# Side-chain substitutions in a minibinder for an SMI1/KNR4 family protein

The target is an SMI1/KNR4 family protein from Leptolyngbya sp. GGD.

Target sequence: MYLDKAKKLLPRFIQLMQEKGITQQYEPCTEETVEQIEQFIGLPLPVAYREFLLWVGEECYFMDEIGMPFYSSEKADLRKDALRILKMNEATDTLPDDAIVAFIFDEVTEFAFIRAFEGDNPPVHYFGGMEANGESVITWNWFPTIEDLCIDRMETIVRQLYSRHNRLCV

Starting binder sequence: SNNKKVLTPEEKKEVQFLDGQIEFLQGQRKFLHSLVDQIRAEAGGNETEEDEKAIDALFEMSLGLKYMVVALEAMIEAIEN

All structures and effects on binding described here are computational predictions, not laboratory measurements.

## 1. Arg29→Asn, Ser62→His and Leu63→Asn

Together, these substitutions are predicted to weaken the interaction relative to the starting binder, which remains the parent sequence. Arg29, on the binder's first helix, forms a salt bridge with target Asp106 and hydrogen bonds to its backbone and to Thr109; the shorter asparagine keeps none of them. On the second helix, His62 loses a hydrogen bond to the target's Glu107 backbone, and Asn63 trades leucine's packing for hydrogen bonds to target Met88 and Asn89. Any of the three could be responsible.

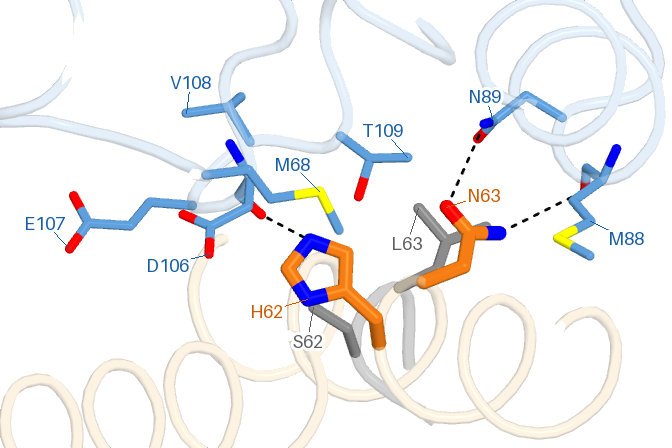
Ser62→His and Leu63→Asn, with old side chains gray, new ones orange and target residues, including Met88, Asn89 and Glu107, blue. Here and below, any dashes link polar atoms that lie close in one sampled model; only those that persist from model to model count as bonds in the text.

## 2. Asp19→Asn, Glu23→Arg and Lys30→Glu

In the modelled complex, this mutant binds less favorably than the parent sequence. In the parent, Asp19 pairs with target Arg167 and Lys30 with target Glu107, while Glu23 has no stable partner. The mutant cannot be placed reliably, so we can only infer that neutralizing one paired charge and reversing the other is costly.

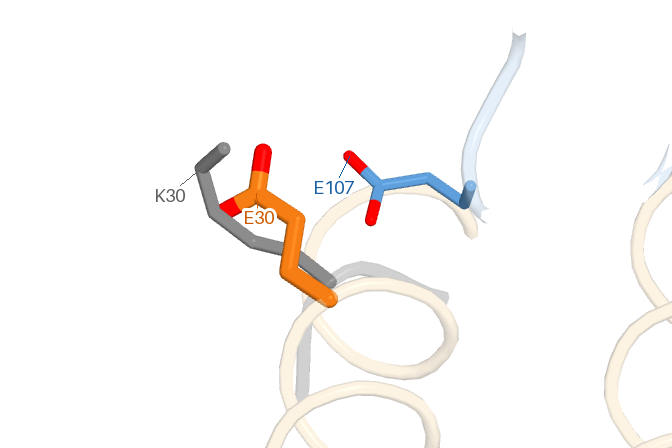
Lys30→Glu with target Glu107.

## 3. Lys4→Tyr, Asp56→Tyr and Leu63→Phe

For this mutant, predicted affinity falls far below that of the parent sequence. The parent's Asp56 forms a salt bridge with target Arg84, Leu63 rests against target Met88, Asn89 and Thr109, and the loop residue Lys4 makes no lasting contact. Lost charge pairing or crowding by aromatic rings may contribute, but the mutant's position is too uncertain to tell.

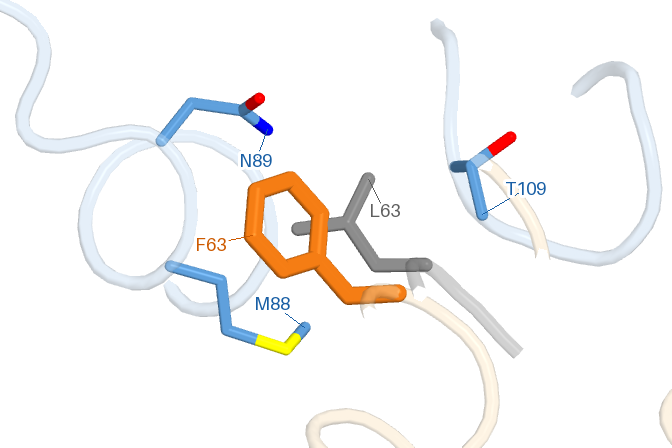
Leu63→Phe with target Met88, Asn89 and Thr109.

## 4. Glu60→Lys

Given Glu60→Lys, the mutant is expected to fall short of the parent sequence in binding. Both side chains lie against target Met88, but the hydrogen bonds from binder His33 and Ser62 to target Glu107 disappear. The cost of this charge reversal may therefore be indirect.

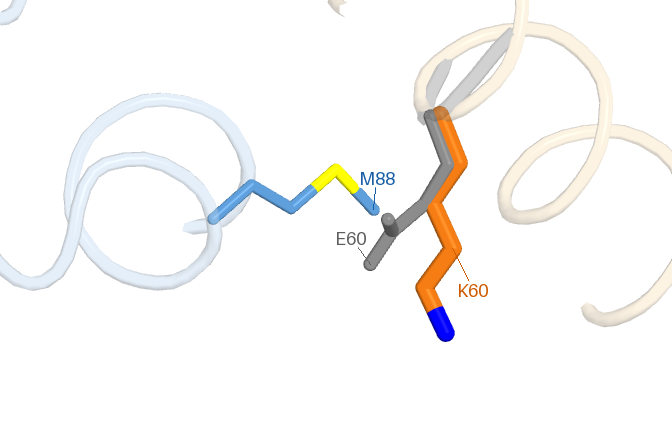
Glu60→Lys with target Met88.

## 5. Lys30→Asn

Incorporating Lys30→Asn is predicted to reduce affinity. The long, positive lysine forms a salt bridge with target Glu107, which the short, neutral asparagine only grazes. Binder Ser62 also loses its hydrogen bond there, suggesting a looser hold on this acidic loop.

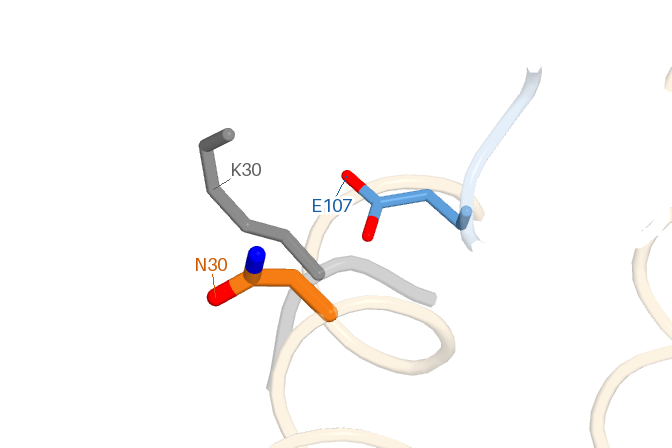
Lys30→Asn with target Glu107.

## 6. Ser62→Asn

The thing to know about Ser62→Asn is that it greatly strengthens the predicted interaction. From the second helix, both serine and asparagine hydrogen-bond to the backbone of target Glu107. The longer amide may reach it with better geometry, although the contacts alone do not explain so large a gain. This mutant becomes the parent sequence.

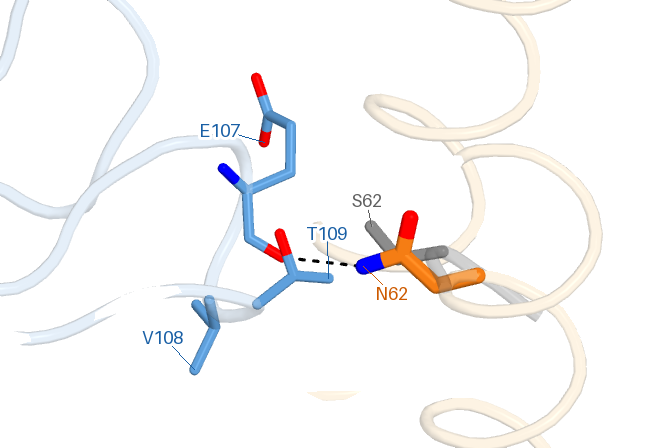
Ser62→Asn with target Glu107, Val108 and Thr109.

## 7. Asp37→Ile

In simulations of the complex, the Asp37→Ile mutant binds about as favorably as the parent sequence. Neither side chain at this first-helix position engages the target consistently, which probably explains the tolerance. Asp37 stays.

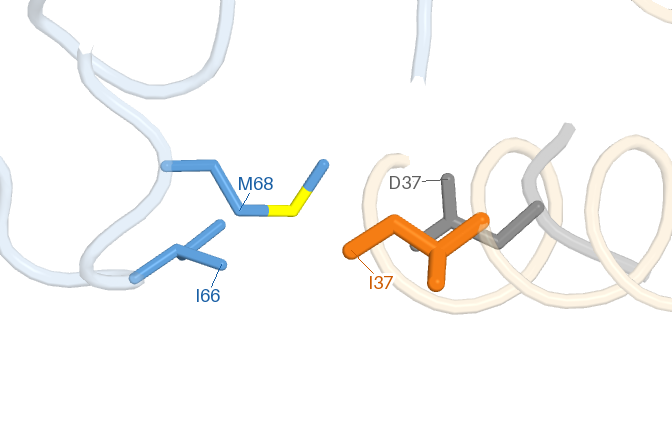
Asp37→Ile with target Ile66 and Met68.

## 8. Glu23→Gln

For the Glu23→Gln mutant, computed affinity stays roughly level. Glutamate only brushes target Leu168 and glutamine finds no regular partner, so little seems to depend on this charge. The parent sequence is kept.

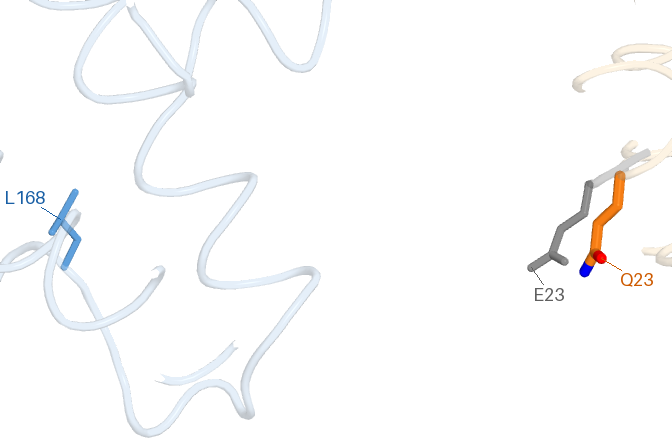
Glu23→Gln with target Leu168.

## 9. His33→Arg, Thr48→Ser and Glu60→Lys

With these substitutions, the mutant is expected to roughly equal the parent sequence in binding, and none is carried forward. Where His33 touches target Val108, Arg33 adds salt bridges to target Asp64 and Glu107 and packing against its Ile66 and Met68. Binder position 48 remains unengaged, and position 60 still meets target Met88. Since Glu60→Lys alone was unfavorable in an earlier parent, it may cancel a benefit from arginine.

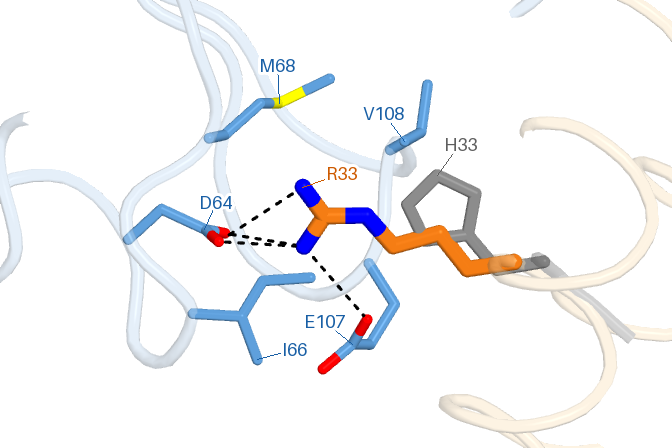
His33→Arg with target Asp64, Ile66, Met68, Glu107 and Val108.

## 10. Arg29→Tyr, His33→Phe and Phe59→Met

Incorporating these substitutions is predicted to reduce affinity sharply. In the parent sequence, Arg29 bonds to target Asp106 and Thr109, His33 touches target Val108, and Phe59 sits among target Asp81, Arg84, Met88 and Val108. No dependable arrangement emerges for the mutant. Tyrosine cannot replace arginine's salt bridge, but its share of the loss is unknown.

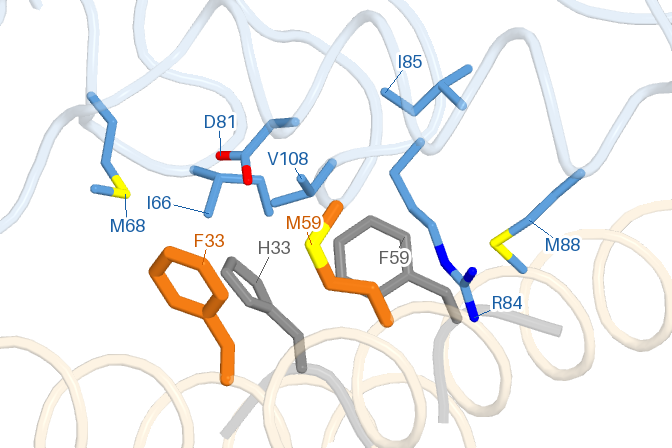
Phe59→Met and His33→Phe with target residues including Arg84, Met88 and Val108.

## 11. Glu23→Gln, Arg29→Met and Tyr67→His

This combination weakens the modelled interaction. Met29 still leans on target Glu107 but lacks arginine's polar bonds to Asp106 and Thr109. Binder Tyr67 hydrogen-bonds to target Asn89 and the Met130 backbone, whereas the shorter histidine scarcely reaches Asn89. Because Glu23→Gln alone made little difference, positions 29 and 67 are the likelier causes.

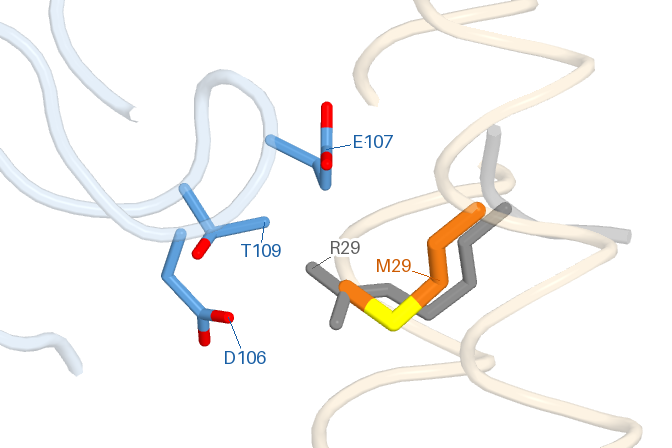
Arg29→Met with target Asp106, Glu107 and Thr109.

## 12. Phe59→Met

In the computed complex, the Phe59→Met mutant binds about as well as the parent sequence. Methionine loses contact with target Asp81 but keeps Arg84, Met88 and Val108, so a flexible hydrophobic chain apparently can stand in for the ring. This points toward the other substitutions in mutant 10 as the source of its loss. Phe59 is retained.

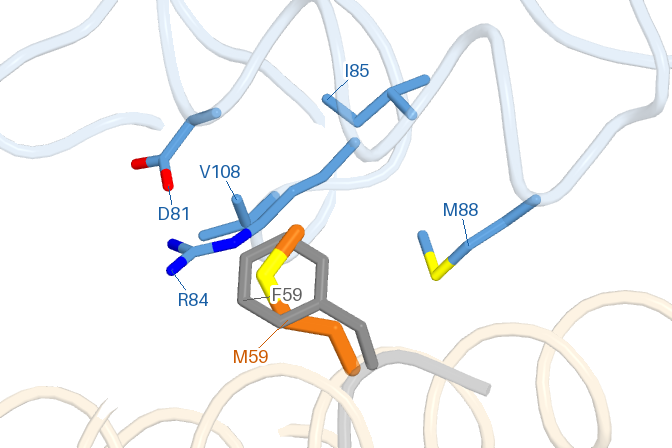
Phe59→Met with target Asp81, Arg84, Ile85, Met88 and Val108.

## 13. Glu23→Leu, Lys30→Phe and His33→Glu

For this mutant, predicted affinity falls relative to the parent sequence. Leu23 loses a marginal contact with target Leu168, and Phe30 still touches target Glu107 but without a complementary charge. Glu33 keeps histidine's contact with target Val108 while bringing a negative charge near its Glu65 and Glu107. Repulsion is a plausible cause, though it is not isolated here.

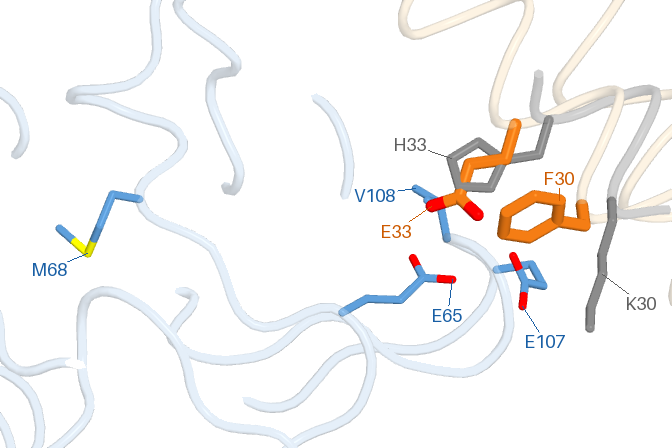
His33→Glu and Lys30→Phe with target Glu65, Met68, Glu107 and Val108.

## 14. His33→Arg, Arg40→Lys and Met68→Gln

Given these substitutions, the mutant is expected to surpass the parent sequence in binding, and all three are carried forward. Arg33 keeps histidine's contact with target Val108, adding packing against Ile66 and a salt bridge with Glu107. Lys40 preserves the salt bridge to target Asp81 without arginine's close approach to the positive Arg84. The binder's position 68 has no persistent contact either way, while its Glu47 gains a salt bridge with target Lys80. Better charge matching may explain the gain, but no single substitution can be credited.

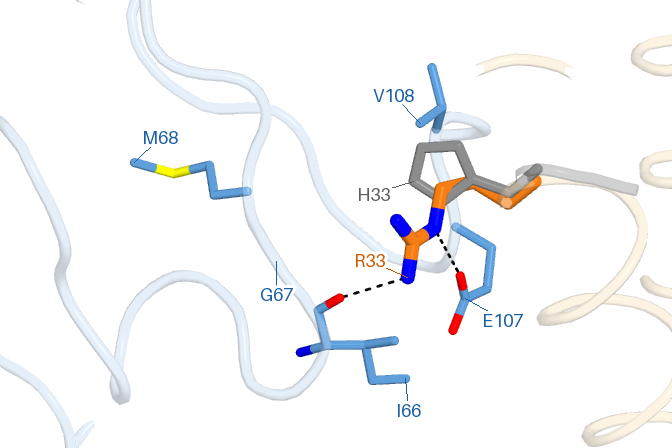
His33→Arg with target Ile66, Gly67, Met68, Glu107 and Val108.

## 15. Lys40→Ala

Incorporating Lys40→Ala lowers the predicted affinity. Alanine cannot form the salt bridge to target Asp81, and binder Arg33 also loses contact with target Ile66. A positive side chain seems useful here, and Lys40 stays.

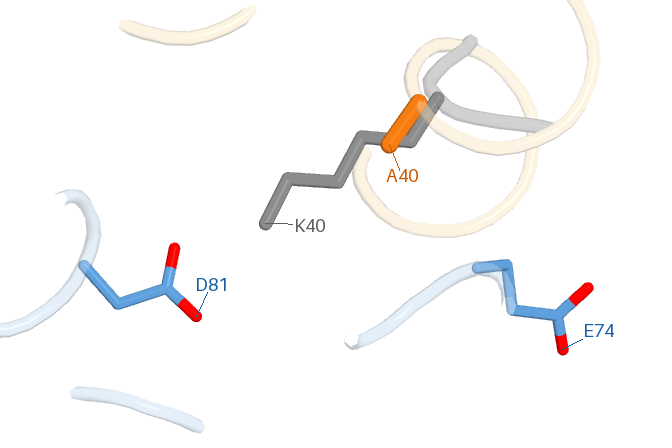
Lys40→Ala with target Glu74 and Asp81.

## What this target wants from a binder

The best design is mutant 14, which carries His33→Arg, Arg40→Lys, Ser62→Asn and Met68→Gln. It is predicted to bind far better than the starting binder, with a confidently modelled interface.

Final binder sequence: SNNKKVLTPEEKKEVQFLDGQIEFLQGQRKFLRSLVDQIKAEAGGNETEEDEKAIDALFEMNLGLKYQVVALEAMIEAIEN

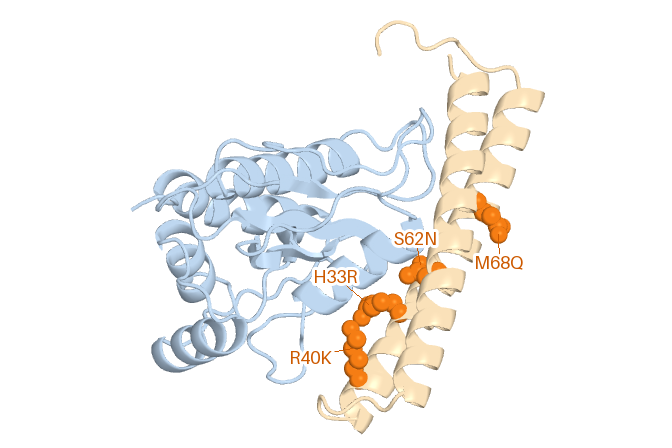
The final complex, with the target pale blue, the binder pale orange and the substituted side chains as orange spheres.

The predictions favor positive side chains along the binder's first helix: Arg29, Lys30 and Arg33 facing the target's acidic Asp106 and Glu107, and Lys40 facing its Asp81. On the second helix, the clearest preference is for Asn62, which hydrogen-bonds to the target's Glu107 backbone.

The modelled interface also uses hydrophobic packing from Leu63 and from phenylalanine or methionine at position 59, along with hydrogen bonds from Tyr67. Binder Glu52 and Asp56 pair with target Arg84, and binder Lys66 with target Asp106 and Glu110. Of these positions, only 59 is tested on its own.

The predictions argue against removing the positive charge at 30 or 40, or introducing lysine at 60. Less directly, the combined mutants warn against losing Arg29, placing acidic residues at 30 or 33, and putting aromatic rings at 56 and 63.